Q: The target is a bacterial VOC domain-containing protein.

Target sequence: MLDHIEIHVSDFKRSRTFYLSALAAVGCVPRKELATGVGFGSSEPDDAGDPGGEFWIHQGTPSTPRVHVAFRARSRAEVDAFHRAALAAGGRDNGGPGLRPQYHANYYGAFVLDPDGYNVEAVCHRAA

Starting minibinder sequence: MRFSDLSEKEKRELRKLAAMLTGGGGGRAFRVFNPKYAGKAPEEALEAARKIVEKFPDALDVANSSVDGRPAKIYALGDDYFPVVS

This is the structural model for those sequences.
Amino acid sequence: MLDHIEIHVSDFKRSRTFYLSALAAVGCVPRKELATGVGFGSSEPDDAGDPGGEFWIHQGTPSTPRVHVAFRARSRAEVDAFHRAALAAGGRDNGGPGLRPQYHANYYGAFVLDPDGYNVEAVCHRAA
Amino acid sequence: MRFSDLSEKEKRELRKLAAMLTGGGGGRAFRVFNPKYAGKAPEEALEAARKIVEKFPDALDVANSSVDGRPAKIYALGDDYFPVVS
Repeated sequence: MLDHIEIHVSDFKRSRTFYLSALAAVGCVPRKELATGVGFGSSEPDDAGDPGGEFWIHQGTPSTPRVHVAFRARSRAEVDAFHRAALAAGGRDNGGPGLRPQYHANYYGAFVLDPDGYNVEAVCHRAA
Repeated sequence: MRFSDLSEKEKRELRKLAAMLTGGGGGRAFRVFNPKYAGKAPEEALEAARKIVEKFPDALDVANSSVDGRPAKIYALGDDYFPVVS
């Protein structure tokens, strides 16, 4: 369905540092590096995936409005780790790890604003 | 027509379409995860998203993407996102 998404960030080096730390918590690593852009994806991509990764940042003007991006976590512990890592990397808290039953009973998510104000989320859907 | 003109029922129907095309997440986020085999987008759903973006001048281009190998742009309308194939 969707192969990848690319967002524009105002300071590529700053945002690369942020996403390196935050996405490692959910098993995402850089898969392709460019001078002013980087693609992230699973450390073990398959034949169906984009070889450059599913999530890209590129140097440019951030969107108006900022797009909201959610990363699927394999466990609630990964959601917790994502929130800690993103805050430590300079993100701003936008909702601590926890259940969001208004979405569904097992929705466990955390939200952080990235350096440009993009709302980034890790979410685990596994049943309790 | 503007998004604010829609009834709550109409807004819920748009959210269902957005959630189908963006992989869920309550219809309010682009779901980026390590999907191995997401199904192909139905052509009727892609056509519906194109019509929505054409109908609502307040739909705003917020990201680049691709759908099943076809270049696309992502539009925000209300709290939802609609991929539109080029």

A: Every structure and outcome here is a computed prediction, with nothing measured in a lab.

Q: Does F33R weaken or strengthen the binder's grip on the target?

A: It strengthens the predicted grip. Phe33, in a binder loop, only grazes the target's Glu54 and Arg72. Arg33 hydrogen-bonds to the backbone of target Val26 and rests against Cys28, despite the like charge of target Arg74 nearby. Binder Arg28 also gains a salt bridge to target Glu121 and contacts with His68 and Tyr107, though a few contacts elsewhere go. A long polar side chain seems to suit this spot, and the variant becomes the parent.

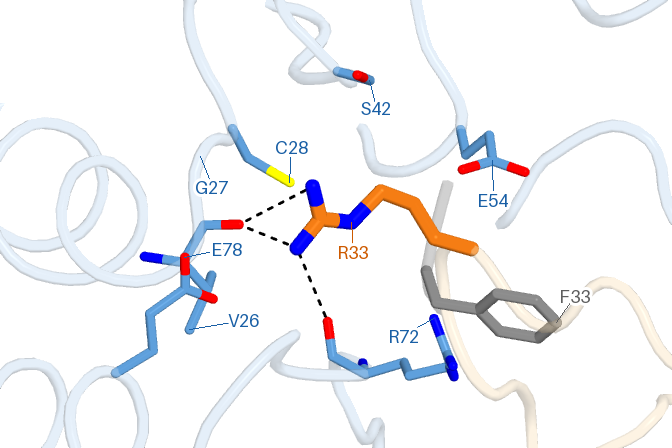
F33R near target Val26, Cys28, Glu54 and Arg72, with the old side chain gray, the new one orange and target residues blue. The close-ups each come from a single predicted structure, whose polar contacts are dashed; the text goes by what most predictions agree on, which may be fewer bonds.

Q: For binding, is the K40V variant an upgrade or a downgrade?

A: A predicted downgrade, so Lys40 stays. Either side chain at this loop position only brushes target Met1, which explains little. Binder Arg28 loses its links to target His68, Tyr107 and Glu121, so the effect may travel through the loop.

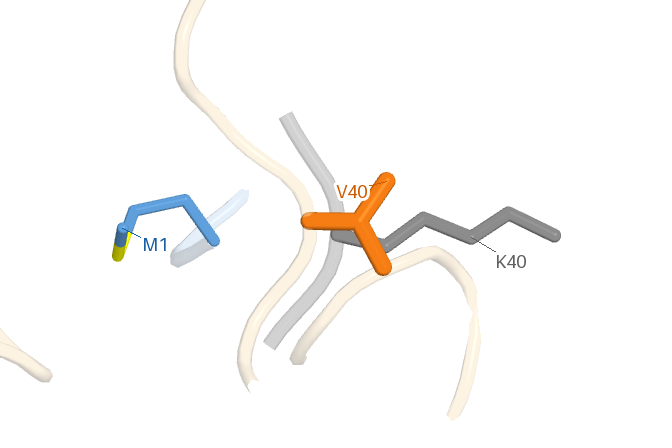
K40V beside target Met1.

Q: Would V67H tighten or loosen the grip?

A: Loosen it greatly, by the prediction. The binder's Val67, in its first strand, lightly touches target Met1, Leu2 and Asp3. With histidine, the binder has no reliable placement on the target. The larger, more polar ring may disturb a strand that valine suits well.

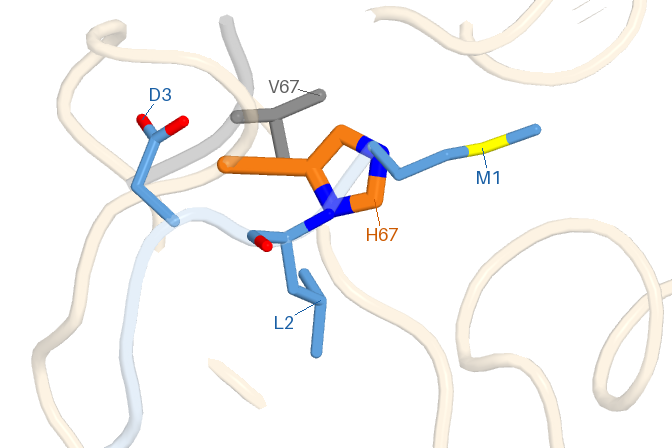
V67H overlaid on the parent's pose, near target Met1, Leu2 and Asp3.

Q: Does T22S hurt binding?

A: Yes, it hurts predicted binding. Thr22, in the binder's first helix, sits against target Leu2, whereas serine, a methyl group smaller, hardly reaches it. That lost nonpolar contact may matter, as may the loss of binder Arg28's bonds to target Tyr107 and Glu121.

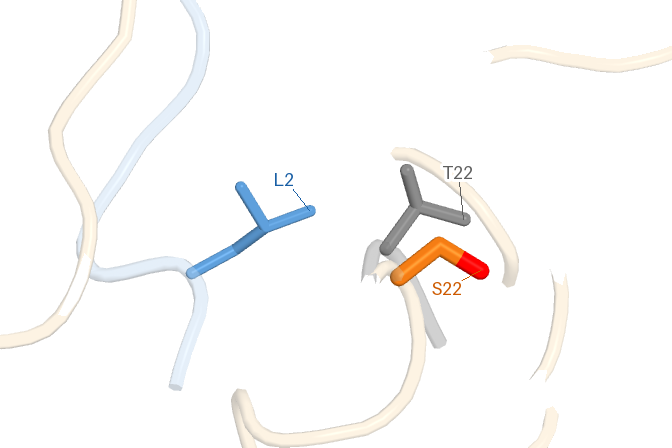
T22S beside target Leu2.

Q: Does F30K weaken or strengthen the hold on the target?

A: It weakens the modelled hold sharply. The binder's loop residue Phe30 lies against target Leu2, His4, Ile5 and Glu54 and shares a backbone hydrogen bond with Ala70. Lys30 merely skims target His68, and the binder shifts position. A charged side chain probably fits this largely nonpolar patch poorly.

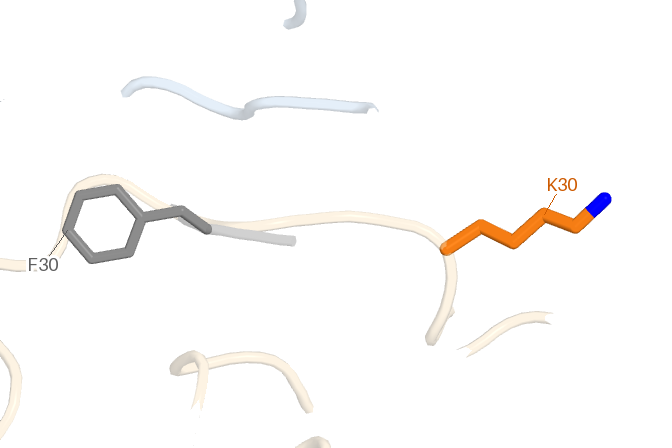
F30K, with the parent overlaid on the variant's pose.

Q: Is A63W an upgrade or a downgrade?

A: A large downgrade in the prediction. Ala63, in the binder's first strand, nestles against target Ile5, and the tryptophan variant yields no dependable complex. Where the two chains run so close together, there is probably no room for a double ring.

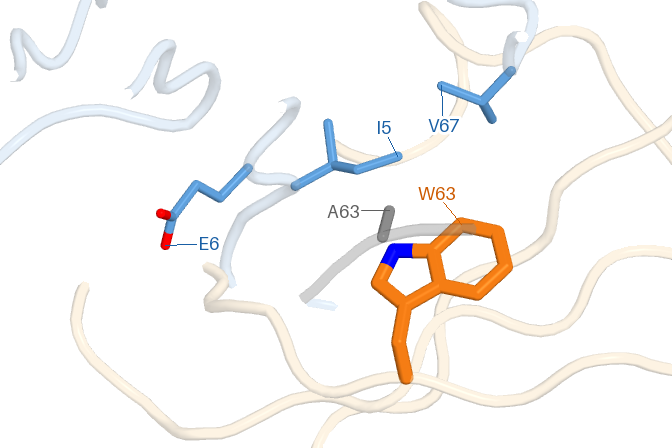
A63W overlaid on the parent's pose, near target Ile5, Glu6 and Val67.

Q: Would F30I together with R31Y tighten or loosen the grip?

A: The pair is predicted to tighten it. In the binder's loop, Ile30 gives up some of phenylalanine's contacts but keeps target Ile5 and the backbone bond to Ala70, adding contact with target Val67 and a backbone bond to His68. Arg31 hardly touches target Ala70 and His125, whereas Tyr31 lies against Ala70 and Val123 and hydrogen-bonds to Tyr107. Nonpolar packing and backbone pairing plausibly both help, but neither mutation is isolated. Both enter the parent.

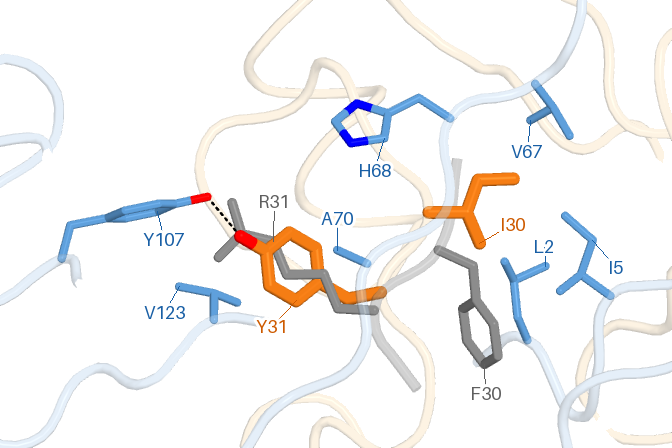
F30I and R31Y among target Ile5, Val67, His68, Ala70, Tyr107 and Val123.

Q: Does D68L with A76G hurt binding?

A: Yes, predicted binding suffers badly, and no trustworthy arrangement emerges. In the parent, loop residue Asp68 hydrogen-bonds to target Met1 and Asp3, and Ala76 in the second strand touches target Pro65. Leucine cannot make the side-chain bond to Met1, while glycine removes a methyl group and may loosen the strand. Either could be responsible.

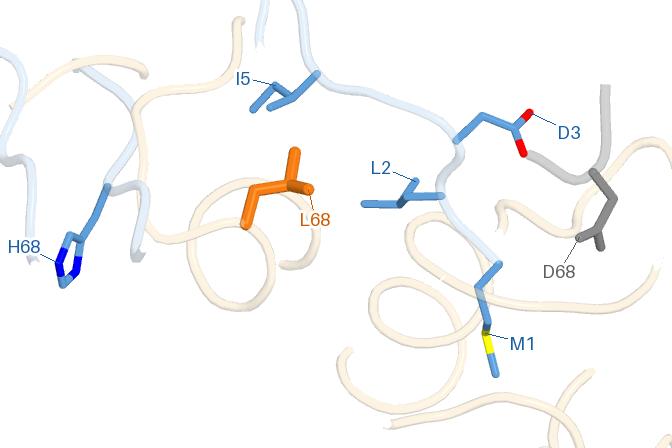
D68L overlaid on the parent's pose, near target Met1, Leu2 and Asp3.

Q: Do L21Y and V62W together weaken or strengthen the grip?

A: They weaken the computed grip severely, leaving the binder's position uncertain. Leu21 in its first helix only brushes target Leu2, but Val62 in its first strand fits against target Ser63, Pro65 and Val67. Crowding by tryptophan is a plausible cause, though the tyrosine may contribute.

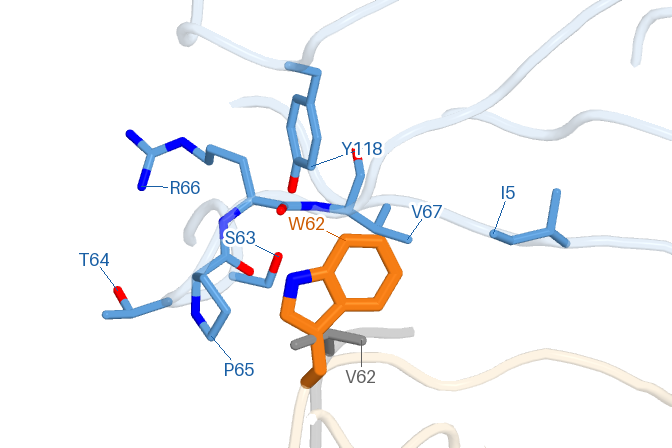
V62W overlaid on the parent's pose, near target Ser63, Pro65 and Val67.

Q: Is the variant with A63R and V67W an upgrade or a downgrade?

A: A steep predicted downgrade, with no reliable bound structure. In the parent's first strand, Ala63 meets target Ile5 and Val67 meets target Met1. Both replacements are much bulkier. Together with A63W and V67H, this suggests that the strand needs compact side chains here.

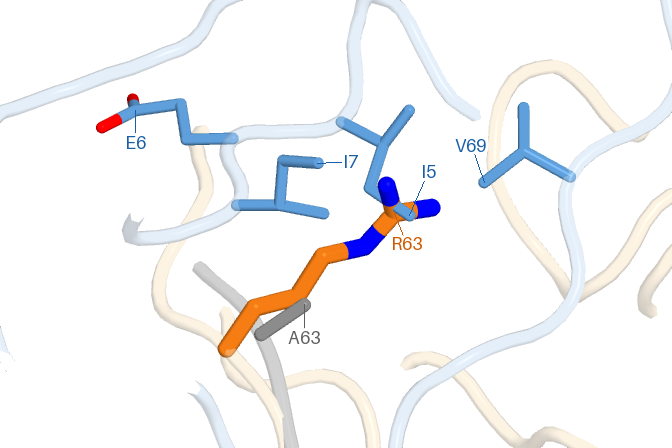
A63R overlaid on the parent's pose, near target Ile5, Glu6, Ile7 and Val69.

Q: Would N34Q plus A41I tighten or loosen the grip?

A: Tighten it, according to the prediction. In the binder's loop, Asn34 scarcely reaches target Arg72, while the longer Gln34 rests on it and hydrogen-bonds to its backbone. Ala41 only grazes target Met1, while Ile41 packs against Met1 and Leu2. Binder Gly23 also gains a bond to target Arg72 and binder Arg33 moves against target Met1 and Asp3, although binder Asp68 loses its bonds to Met1. Extra reach may help at either site, and both mutations are carried forward.

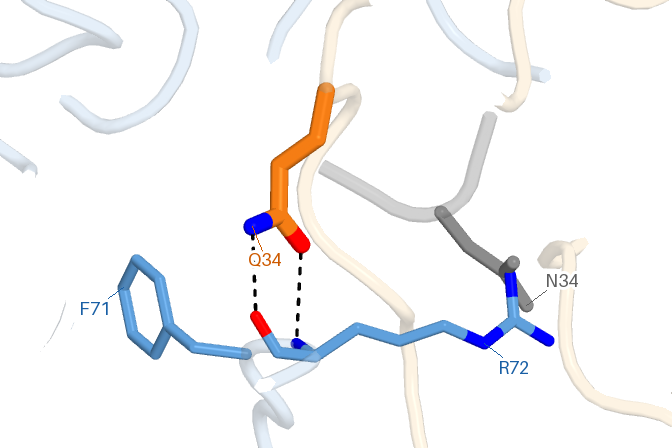
N34Q near target Phe71 and Arg72, with the previous parent overlaid on the variant's pose.

Q: Does V32D with V62L hurt binding?

A: Yes, it is expected to hurt greatly, and the binder cannot be placed with confidence. Its loop residue Val32 sits against target Glu54, Phe55 and Phe71, so aspartate would put a negative charge beside an acid and two aromatic rings. Leucine at binder position 62 may also fit less well around target Pro65. The two effects cannot be separated.

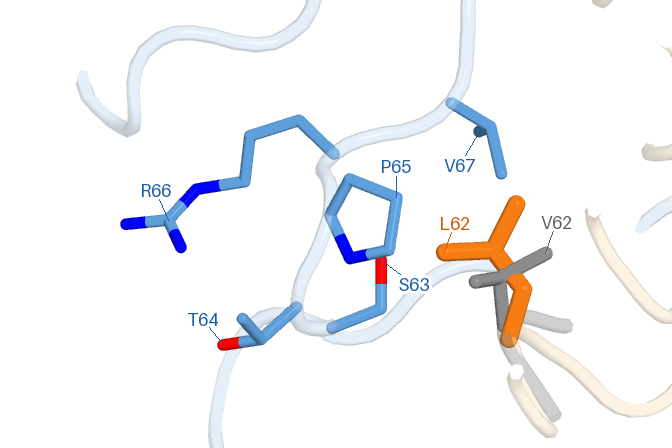
V62L overlaid on the parent's pose, near target Ser63, Pro65 and Val67.

Q: Do R28E and K40Q weaken or strengthen the grip?

A: They weaken it in the prediction. The binder's loop position 28 keeps its backbone hydrogen bond to target His68, and position 40 still just brushes target Met1. The binder becomes more negative, but the contacts do not explain the result.

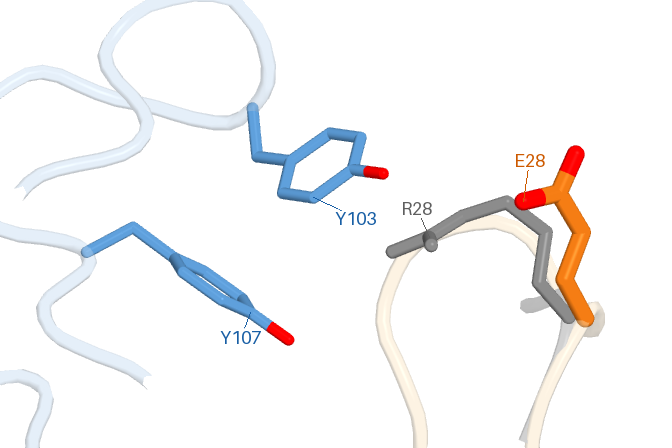
R28E near target Tyr103 and Tyr107.

Q: Is I30Q with Y31Q an upgrade or a downgrade?

A: A major computed downgrade, with no convincing complex. The parent's Ile30 rests on target Ile5, and its Tyr31 lies against target Ala70, Arg72 and Val123 while hydrogen-bonding to His125. Two flexible, polar glutamines probably cannot replace that packing in the loop.

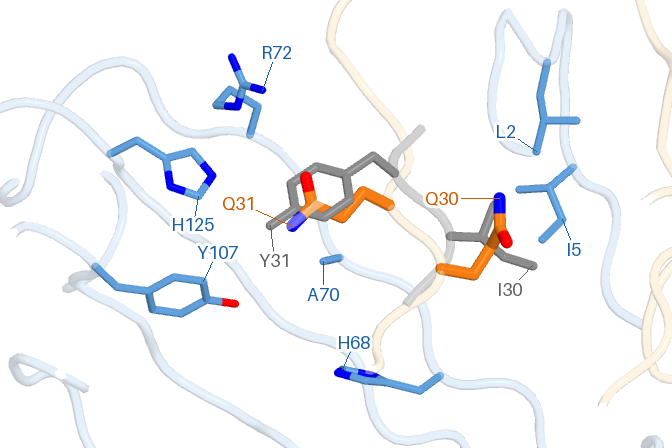
I30Q and Y31Q near target Ile5, Ala70, Arg72 and His125.

Q: Would A29L tighten or loosen the grip?

A: It loosens the predicted grip a great deal. The binder's loop residue Ala29 touches target His68, and leucine adds contact with Ala70. However, binder Arg33 leaves target Met1 and Asp3 for Val26 and Cys28, and binder Gly23 loses its bond to target Arg72. The extra bulk seems to rearrange the loop at a cost greater than the local gain.

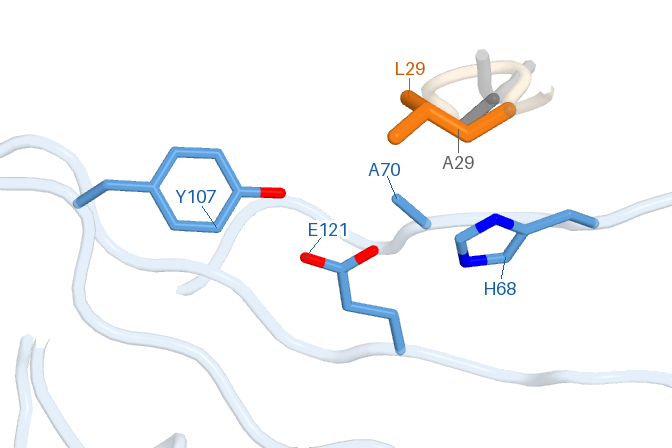
A29L near target His68, Ala70, Tyr107 and Glu121.

Q: Does V32L hurt binding?

A: Yes, modelled binding falls steeply. Like valine, the binder's Leu32 touches target Phe55 and Phe71, but it trades Glu54 for Ile5 and Val69 and adds a backbone bond to Arg72. Meanwhile binder Tyr31 loses target Arg72 and His125, and binder Gly23 loses Arg72 too. Even a slightly longer nonpolar side chain may displace its neighbours.

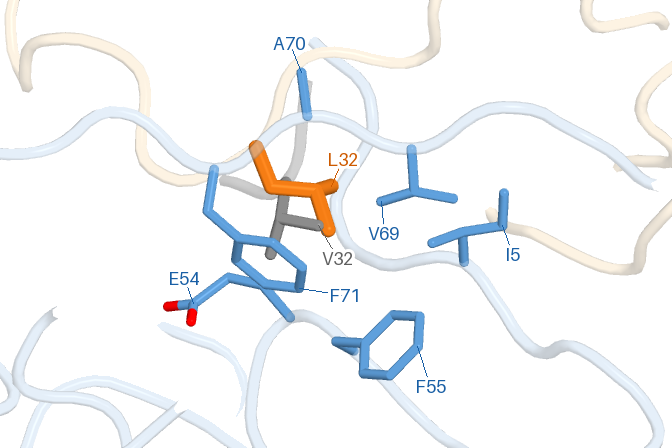
V32L among target Ile5, Glu54, Phe55, Val69 and Phe71.

Q: Does A29S with Y37L weaken or strengthen the grip?

A: It weakens the predicted grip greatly. In the binder's loop, Ser29 touches target His68 as alanine does, but Leu37 contacts target Met1 where Tyr37 lies against Arg72. Binder Gly23 also loses its bond to Arg72. A poorer hold on that arginine could be the cause, though the serine cannot be ruled out.

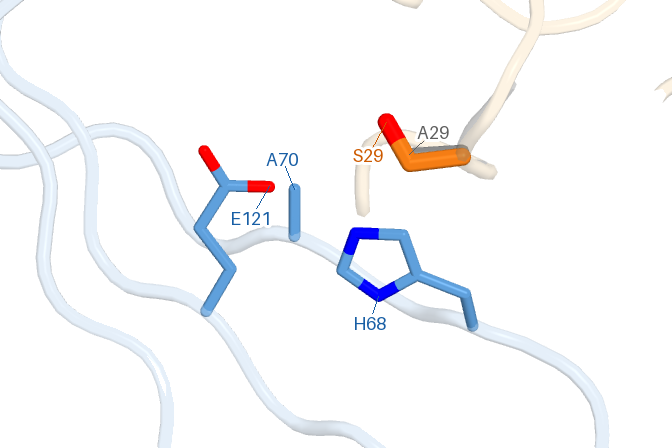
A29S near target His68, Ala70 and Glu121.

Q: Is the variant with R33A and L60R an upgrade or a downgrade?

A: A large downgrade, as computed. The binder's Arg33 stretches from its loop across target Met1, Asp3, Ala48 and Glu54, while alanine makes no lasting contact. Binder Gly23, Gln34 and Tyr37 also lose interactions with target Arg72. Position 60, in the binder's first strand, touches target Pro65 either way. That points toward R33A without isolating it.

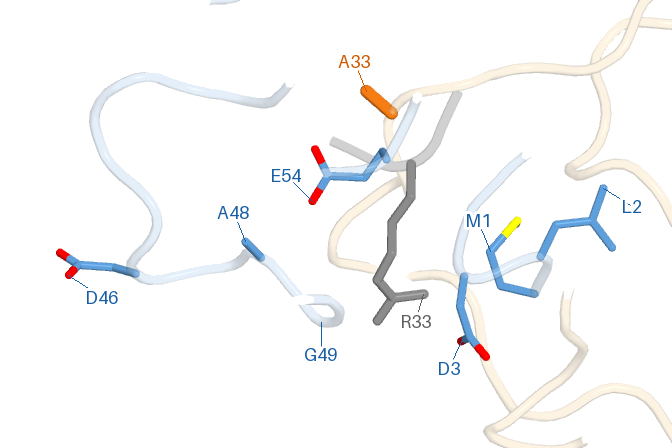
R33A near target Met1, Asp3, Ala48 and Glu54.

Q: Would A29L with K40Q tighten or loosen the grip?

A: The pair is expected to loosen it sharply. Binder position 29 still meets target His68, and position 40 still grazes target Met1. Elsewhere, binder Gly23 and Tyr31 lose target Arg72, and binder Arg33 loses Met1. A29L is very costly alone, so it probably accounts for much of this.

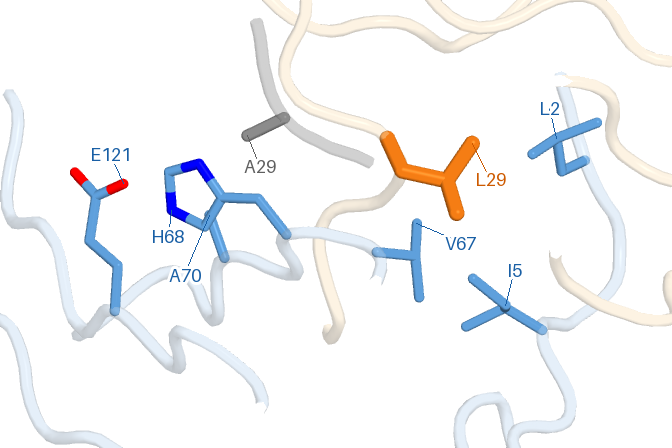
A29L near target Val67, His68, Ala70 and Glu121.

Q: Which design ranks highest overall?

A: The one carrying F30I, R31Y, F33R, N34Q and A41I. It is predicted to bind far better than the start, with a confidently modelled interface.

Its sequence: MRFSDLSEKEKRELRKLAAMLTGGGGGRAIYVRQPKYAGKIPEEALEAARKIVEKFPDALDVANSSVDGRPAKIYALGDDYFPVVS

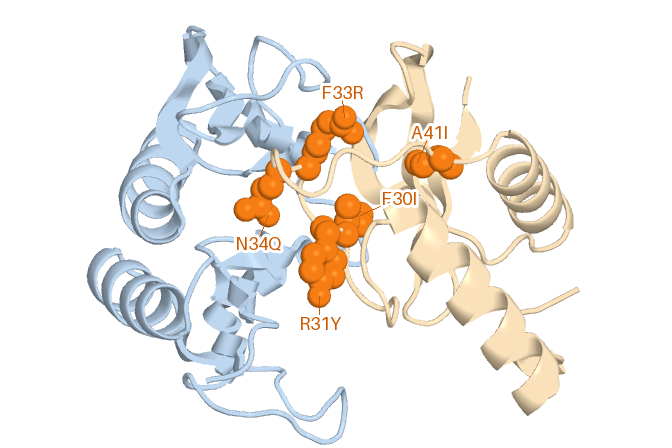
The final complex, with the target pale blue, the binder pale orange and side chains that differ from the start as orange spheres.

Q: What does this target want from a binder?

A: The predictions favor two main gripping segments. One is a binder loop whose backbone pairs with target His68 and Ala70. It does best with a small alanine at 29, a nonpolar residue at 30 against target Ile5, tyrosine at 31, and valine at 32 against target Phe55 and Phe71. Long polar side chains at 33 and 34 extend its reach, while binder Tyr37 covers target Arg72 and binder Ile41 covers target Met1 and Leu2. Several of these preferences rest on paired mutations.

The other is the binder's first strand, which hydrogen-bonds along target Asp3, His4 and Glu6. Here the predictions favor keeping the binder's compact Val62, Ala63 and Val67, and outside it Thr22 and Lys40. They disfavor charge at binder position 30 and probably 32, and added bulk at 29, 32, 63 or 67. A larger side chain can gain contacts of its own and still lower predicted binding, apparently by costing its neighbours theirs.